The target is a TIR domain-containing protein from Pirellulaceae.

Target sequence: MPETPKETTPTPAKQKRVYVSHTEESRDLARFVSQKLRDMGIDASSDDVDAAKETEQRRRLKEEIGKSDAIVTLVTPNSLGSNWMQYEVGLATGLDRLVIPVVVDVKADQLPEQISAKRTLGLDQLDQIREMIDNVIAHSSDE

Starting nanobody, numbered sequentially along the chain: EVQLVESGGGVVQPGGSLRLSCVASRIDVGFNILAWYRQTPGNQRDWLATIRVTGRTNYADSVKGRFTVSRDNAKNTVYLQMNSLRPEDTALYYCRDLGTMYWGQGTLVTVSS

In silico complex, binder last:
Amino acid sequence: MPETPKETTPTPAKQKRVYVSHTEESRDLARFVSQKLRDMGIDASSDDVDAAKETEQRRRLKEEIGKSDAIVTLVTPNSLGSNWMQYEVGLATGLDRLVIPVVVDVKADQLPEQISAKRTLGLDQLDQIREMIDNVIAHSSDE
Amino acid sequence: EVQLVESGGGVVQPGGSLRLSCVASRIDVGFNILAWYRQTPGNQRDWLATIRVTGRTNYADSVKGRFTVSRDNAKNTVYLQMNSLRPEDTALYYCRDLGTMYWGQGTLVTVSS
Repeated sequence: MPETPKETTPTPAKQKRVYVSHTEESRDLARFVSQKLRDMGIDASSDDVDAAKETEQRRRLKEEIGKSDAIVTLVTPNSLGSNWMQYEVGLATGLDRLVIPVVVDVKADQLPEQISAKRTLGLDQLDQIREMIDNVIAHSSDE
Repeated sequence: EVQLVESGGGVVQPGGSLRLSCVASRIDVGFNILAWYRQTPGNQRDWLATIRVTGRTNYADSVKGRFTVSRDNAKNTVYLQMNSLRPEDTALYYCRDLGTMYWGQGTLVTVSS
């Protein structure tokens, strides 16, 4: 399709919304990543994961994922032993949301399969997130 | 480094069929969103089809009903089955994961009238 089916087809007015998922130990890193995303015009939020209130956190996570165009999952040494990260990646995937792992201070061979099988970004690649979201939005509303 | 290598292009008559393949390395096709595009000389690349991690598929109107995207996780391969080919389907075809900024070499499909 010449003008209509180009990769630049529709850029609706809606601001891109991203949920930055992290462990409580990575709160400062999540704030940094969220601010970098906001500087790029992305509506980014980063609520703490609180395992002590698991039922409420599961409900909030599902709500945040449902509102979001993409889920940025911070993968740090502190998150590798956490079943919560695997749960949220599985939930976001099951809801057909784009999952973008941002890996910090973790070697590739330490990554769980759900992460290592995906394309991952480092902190120096956050500017790629906007284009990744644009590509998904542009080609996901076939109905 | 992630690589996506397209193959299966060739010359076919109108009304014919071809199946294109896209073999991925360094990522698993079952864990990523992959899409097919095509490009004619002097034009931008046109999106054709997407297959999502859940297996849900989407198609551009120009190919809906004629093209089918599928995947084989064991071979780490995504396919584009192209049926009822027309001369206007002549193009260089590309496979892309949505996280990449780069395009592969593509595979040429020529539908000769």

All structures and binding effects described here are computed predictions, not measurements.

## Mutant 1: Leu98Ile and Gly99Lys

Problem: How do Leu98Ile and Gly99Lys, in the nanobody's CDR3, affect binding?

Solution: Predicted binding is much weaker, so the starting design remains the current lead. Its Leu98 rests against the target's helical Asn135 and Val136, while its Gly99 backbone hydrogen-bonds to target Arg119. The mutant cannot be placed reliably, and neither substitution can be blamed alone.

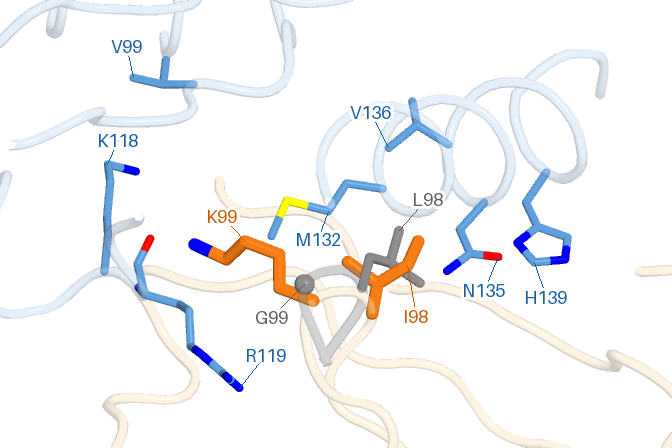
Leu98Ile and Gly99Lys near target Arg119, Asn135 and Val136, with old side chains gray, new ones orange and target residues blue. Only one of the repeated predictions is pictured each time, with dashes for its possible hydrogen bonds; some don't hold up in repeat predictions, and the text doesn't count them.

## Mutant 2: Leu98Glu and Gly99Val

Problem: What about Leu98Glu with Gly99Val?

Solution: The pair is computed to be strongly unfavorable, again with no dependable binding arrangement. Glutamate puts a charge beside the target's nonpolar Val136, and valine adds bulk where glycine had no side chain. Either could be responsible.

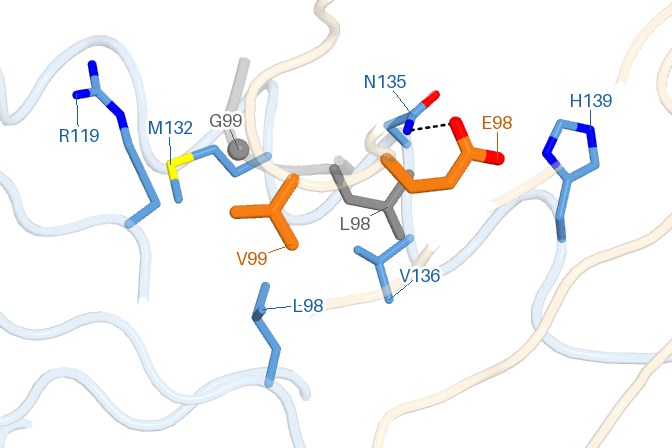
Leu98Glu and Gly99Val near target Arg119, Asn135 and Val136.

## Mutant 3: Arg56Ser and Asn58Lys

Problem: What do Arg56Ser and Asn58Lys do in CDR2?

Solution: They are predicted to weaken binding. In the current lead, Arg56 forms a salt bridge with target Asp96, and Asn58 touches target Asp142. The mutant's position is uncertain, but serine cannot supply that salt bridge, which may contribute.

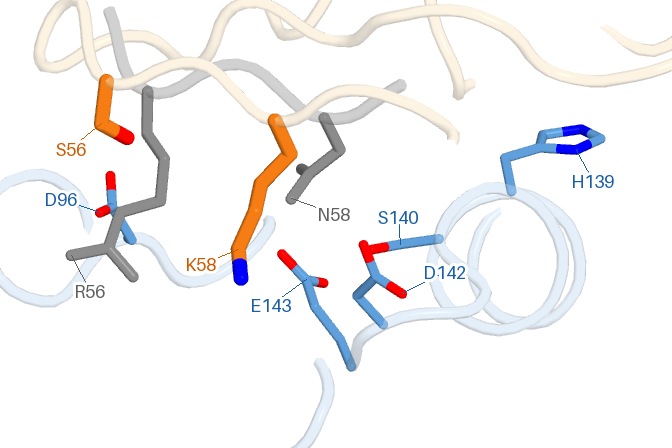
Arg56Ser and Asn58Lys near target Asp96 and Asp142.

## Mutant 4: Thr100Tyr

Problem: How does Thr100Tyr in CDR3 fare?

Solution: This mutant is predicted to bind more weakly. Thr100 only grazes target Arg119, so there is little contact to lose. The larger ring may fit poorly, though no reliable complex emerges to confirm this.

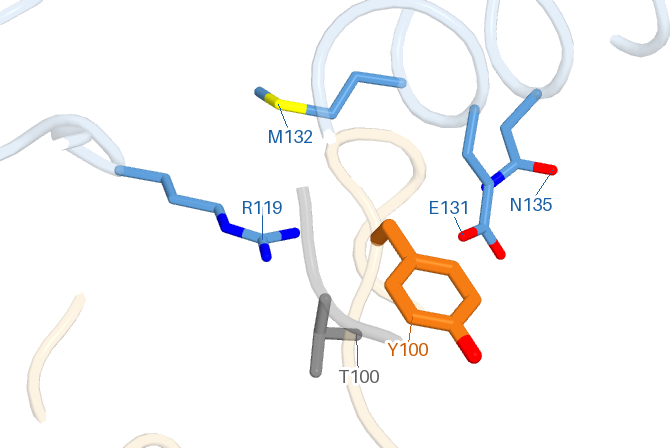
Thr100Tyr near target Arg119, Glu131 and Met132.

## Mutant 5: Val53Gln and Gly99Phe

Problem: What follows from combining Val53Gln in CDR2 with Gly99Phe?

Solution: Predicted binding is weaker, and the mutant's placement is unresolved. The original Val53 lies against target Thr93. As in mutants 1 and 2, Gly99 gains a side chain, hinting that space near target Arg119 is limited.

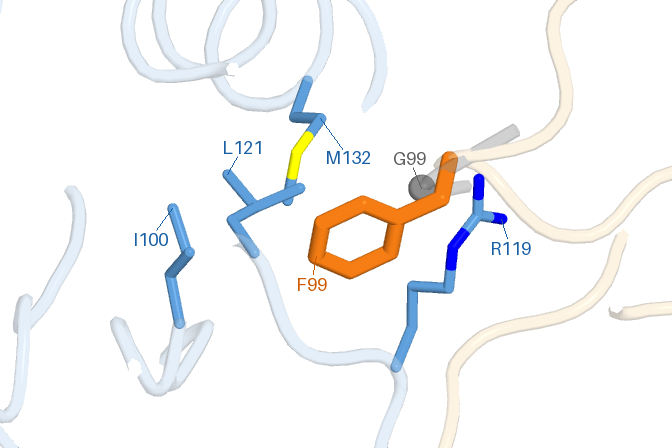
Gly99Phe near target Ile100, Arg119 and Met132.

## Mutant 6: Leu98Tyr

Problem: What does Leu98Tyr do on its own?

Solution: It is predicted to strengthen binding, and the mutant becomes the current lead. Tyrosine keeps leucine's contacts with target Asn135 and Val136, and also reaches His139, packing against it and forming a hydrogen bond. These gains apparently outweigh the loss of packing and a hydrogen bond between binder Arg52 and target Asp96.

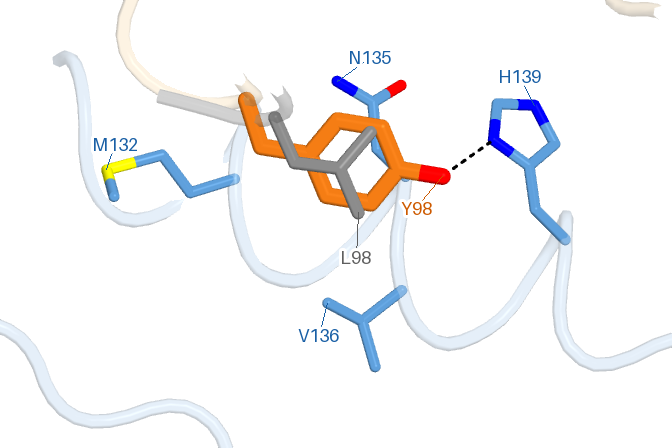
Leu98Tyr near target Asn135, Val136 and His139.

## Mutant 7: Phe31Glu and Val53Gln

Problem: How does Phe31Glu in CDR1 combine with Val53Gln?

Solution: The mutant is predicted to bind more tightly, and both substitutions join Tyr98 in the current lead. Glu31 gives up phenylalanine's contact with target Gln114, but still touches Ala117 and adds a salt bridge to the existing backbone hydrogen bond with Lys118. Gln53 retains target Thr93 and gains hydrogen bonds with Asp96 and the Arg97 backbone.

Polar side chains seem to suit these charged target loops, although the credit cannot be divided. Gln53's presence here also casts suspicion on Gly99Phe in mutant 5.

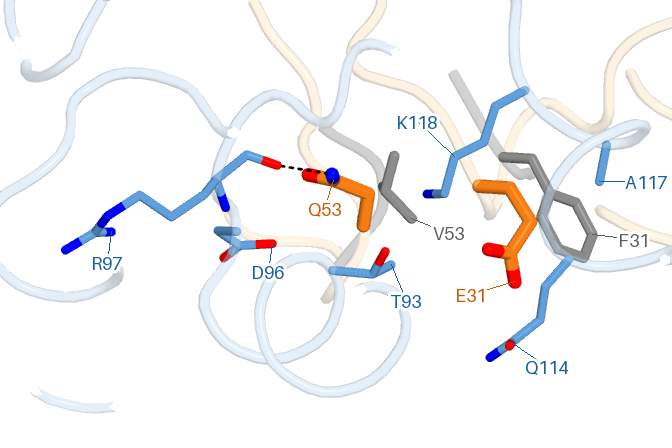
Phe31Glu and Val53Gln near target Thr93, Asp96, Arg97 and Lys118.

## Mutant 8: Asp97Asn and Tyr98Ile

Problem: What is the effect of Asp97Asn with Tyr98Ile in CDR3?

Solution: Together they are computed to be unfavorable. Neutral Asn97 barely reaches target Arg119, with which aspartate formed a salt bridge. Ile98 still meets target Asn135 and Val136 but cannot hydrogen-bond to His139. Binder Val2 and Ile27 also lose contact with Arg119. Either substitution could account for the decline.

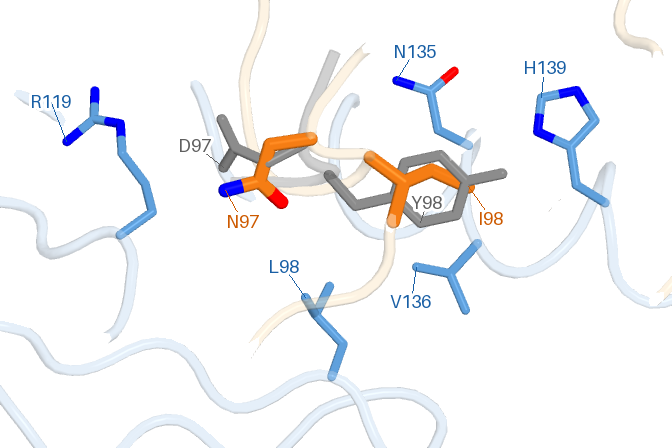
Asp97Asn and Tyr98Ile near target Arg119, Asn135 and His139.

## Mutant 9: Asn32Ser

Problem: What happens with Asn32Ser in CDR1?

Solution: Predicted binding is far weaker. Asn32 hydrogen-bonds to the backbone of target Ala117 and Arg119, whereas the shorter serine makes no lasting contact. Binder Val2 and Ile27 lose packing on the same stretch. This single substitution suggests that the asparagine amide anchors CDR1.

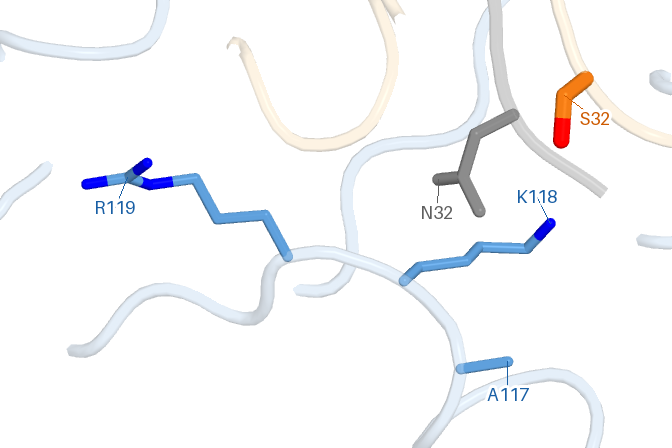
Asn32Ser near target Ala117, Lys118 and Arg119.

## Mutant 10: Glu31Tyr

Problem: How does Glu31Tyr compare with the current lead?

Solution: It is predicted to weaken binding. Like the original phenylalanine, tyrosine touches target Gln114 and Ala117 and keeps the backbone hydrogen bond to Lys118. The salt bridge disappears, suggesting that charge pairing is worth more here than aromatic packing.

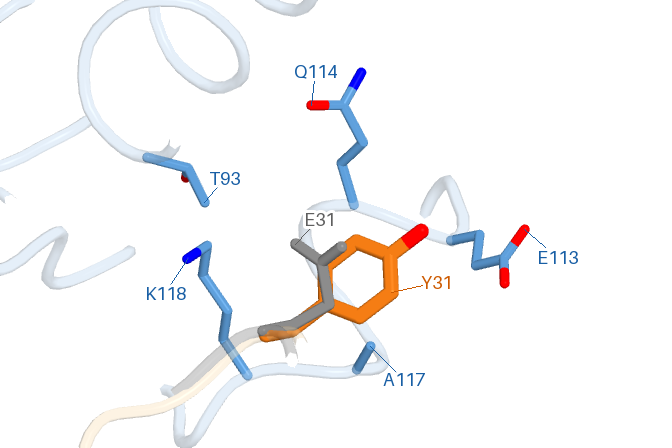
Glu31Tyr near target Gln114, Ala117 and Lys118.

## Mutant 11: Asn32Tyr and Gly99Arg

Problem: What results from Asn32Tyr with Gly99Arg?

Solution: The mutant is predicted to bind far more weakly and has no trustworthy placement. Tyrosine removes the amide that binds the target backbone, while arginine brings bulk and like charge near target Arg119. Both are plausible causes.

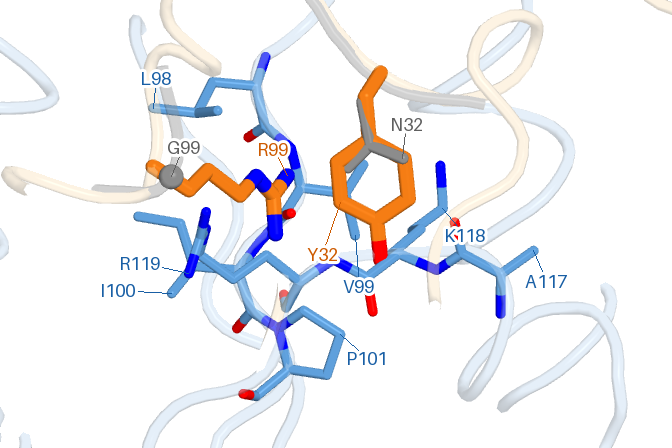
Asn32Tyr and Gly99Arg, overlaid on the earlier design's pose, near target Ala117, Lys118 and Arg119.

## Mutant 12: Asn32Gln and Gln53Arg

Problem: And Asn32Gln with Gln53Arg?

Solution: This combination is computed to be highly unfavorable, leaving the complex uncertain. Gln32 keeps an amide but extends it by one carbon, possibly spoiling the hydrogen-bond geometry. Arg53 may also disturb glutamine's contacts with target Asp96 and Arg97.

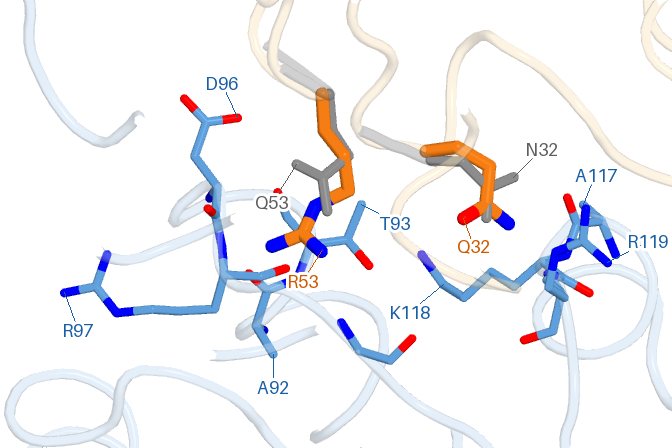
Asn32Gln and Gln53Arg, overlaid on the earlier design's pose, near target Asp96, Arg97, Ala117 and Arg119.

## Mutant 13: Tyr59Val and Tyr98Trp

Problem: What do Tyr59Val in CDR2 and Tyr98Trp do?

Solution: Predicted binding is essentially unchanged, and the current lead stays. Position 59 makes no stable contact either way. Trp98 trades tyrosine's partners for target Leu98, Ile100, Arg119 and Met132, while binder Thr100 replaces Gly99 in hydrogen-bonding to Arg119. Gains and losses appear to cancel.

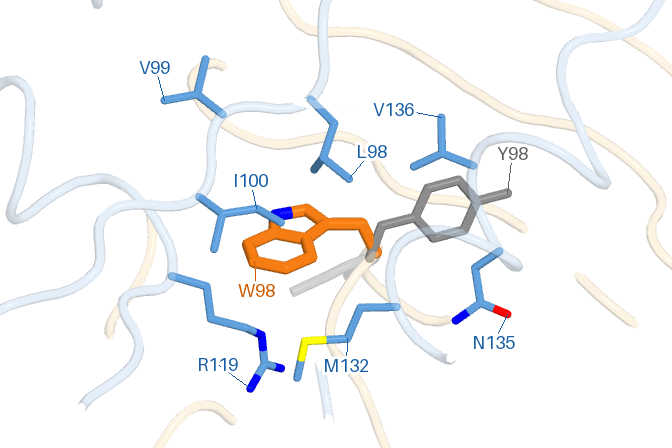
Tyr98Trp near target Leu98, Ile100, Arg119 and Met132.

## Mutant 14: Arg26Asp and Thr57Asp

Problem: How do Arg26Asp in CDR1 and Thr57Asp in CDR2 affect binding?

Solution: They are computed to be roughly neutral and are not kept. Position 26 only brushes target Ser116 before and after, and position 57 loses a marginal contact with target Asp142. Both are probably too peripheral to matter much.

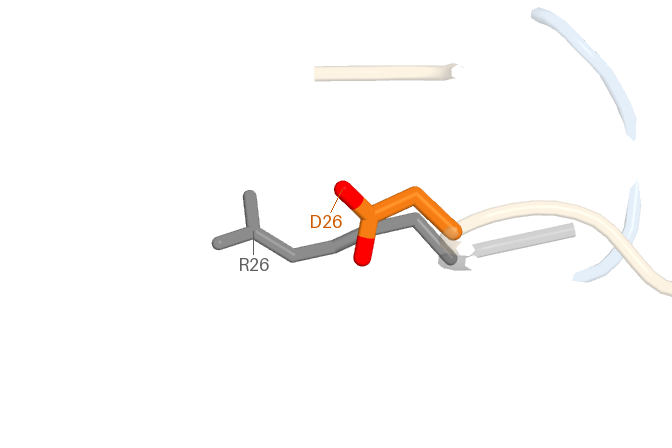
Arg26Asp, with no target residue close enough to be drawn.

## Mutant 15: Tyr59Phe and Tyr98Gln

Problem: What about Tyr59Phe with Tyr98Gln?

Solution: Predicted binding is stronger, making this the current lead. Position 59 still has no stable target contact. Gln98 gives up tyrosine's contacts with target Val136 and His139, but touches target Leu98 and forms a backbone hydrogen bond with Asn135. Binder Ile33 now reaches Val136. The rearrangement may improve the fit, but the contacts do not clearly explain the gain, and neither substitution is tested alone.

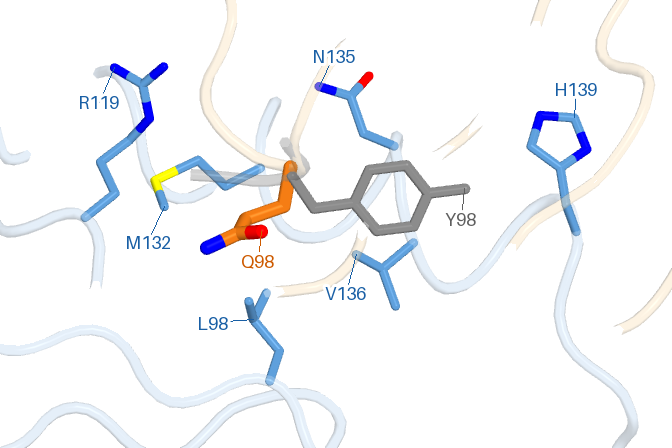
Tyr98Gln near target Leu98, Asn135, Val136 and His139.

## What the target wants

The best design overall is mutant 15, carrying Phe31Glu, Val53Gln, Tyr59Phe and Leu98Gln relative to the start. It is predicted to bind much more tightly than the starting nanobody, with a confidently modelled interface.

Final sequence: EVQLVESGGGVVQPGGSLRLSCVASRIDVGENILAWYRQTPGNQRDWLATIRQTGRTNFADSVKGRFTVSRDNAKNTVYLQMNSLRPEDTALYYCRDQGTMYWGQGTLVTVSS

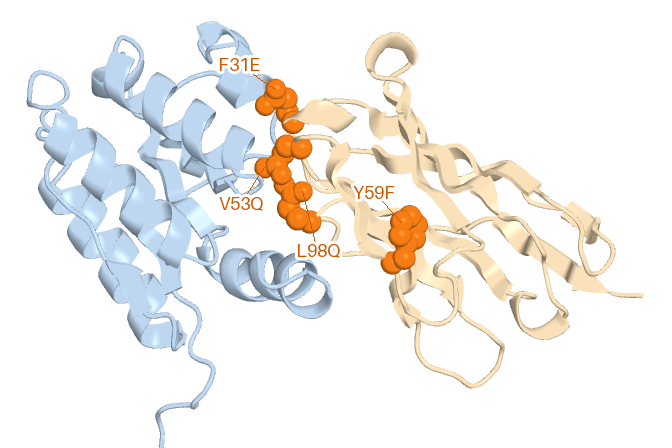
The final complex, with the target pale blue, the binder pale orange and side chains that differ from the start as orange spheres.

The predictions favor a binder that engages target Ala117, Lys118 and Arg119 through Asn32's amide and acidic side chains at 31 and 97. The evidence is clearest for Asn32 and Glu31, each replaced singly. At target Asp96, they favor hydrogen-bonding and positive partners, supplied by Arg52, Gln53, Thr54 and Arg56.

Binder position 98, beside the target's Asn135 helix, is more adaptable. Tyrosine is predicted to improve on leucine, tryptophan appears tolerated, and glutamine with Phe59 does best.

The predictions argue against replacing Asn32, putting tyrosine at 31 or 100, or removing the charges at 56 and 97, though those charges were changed only in double mutants. Keeping Gly99 also looks prudent: every mutant that replaced it had weaker predicted binding, although each carried a second substitution.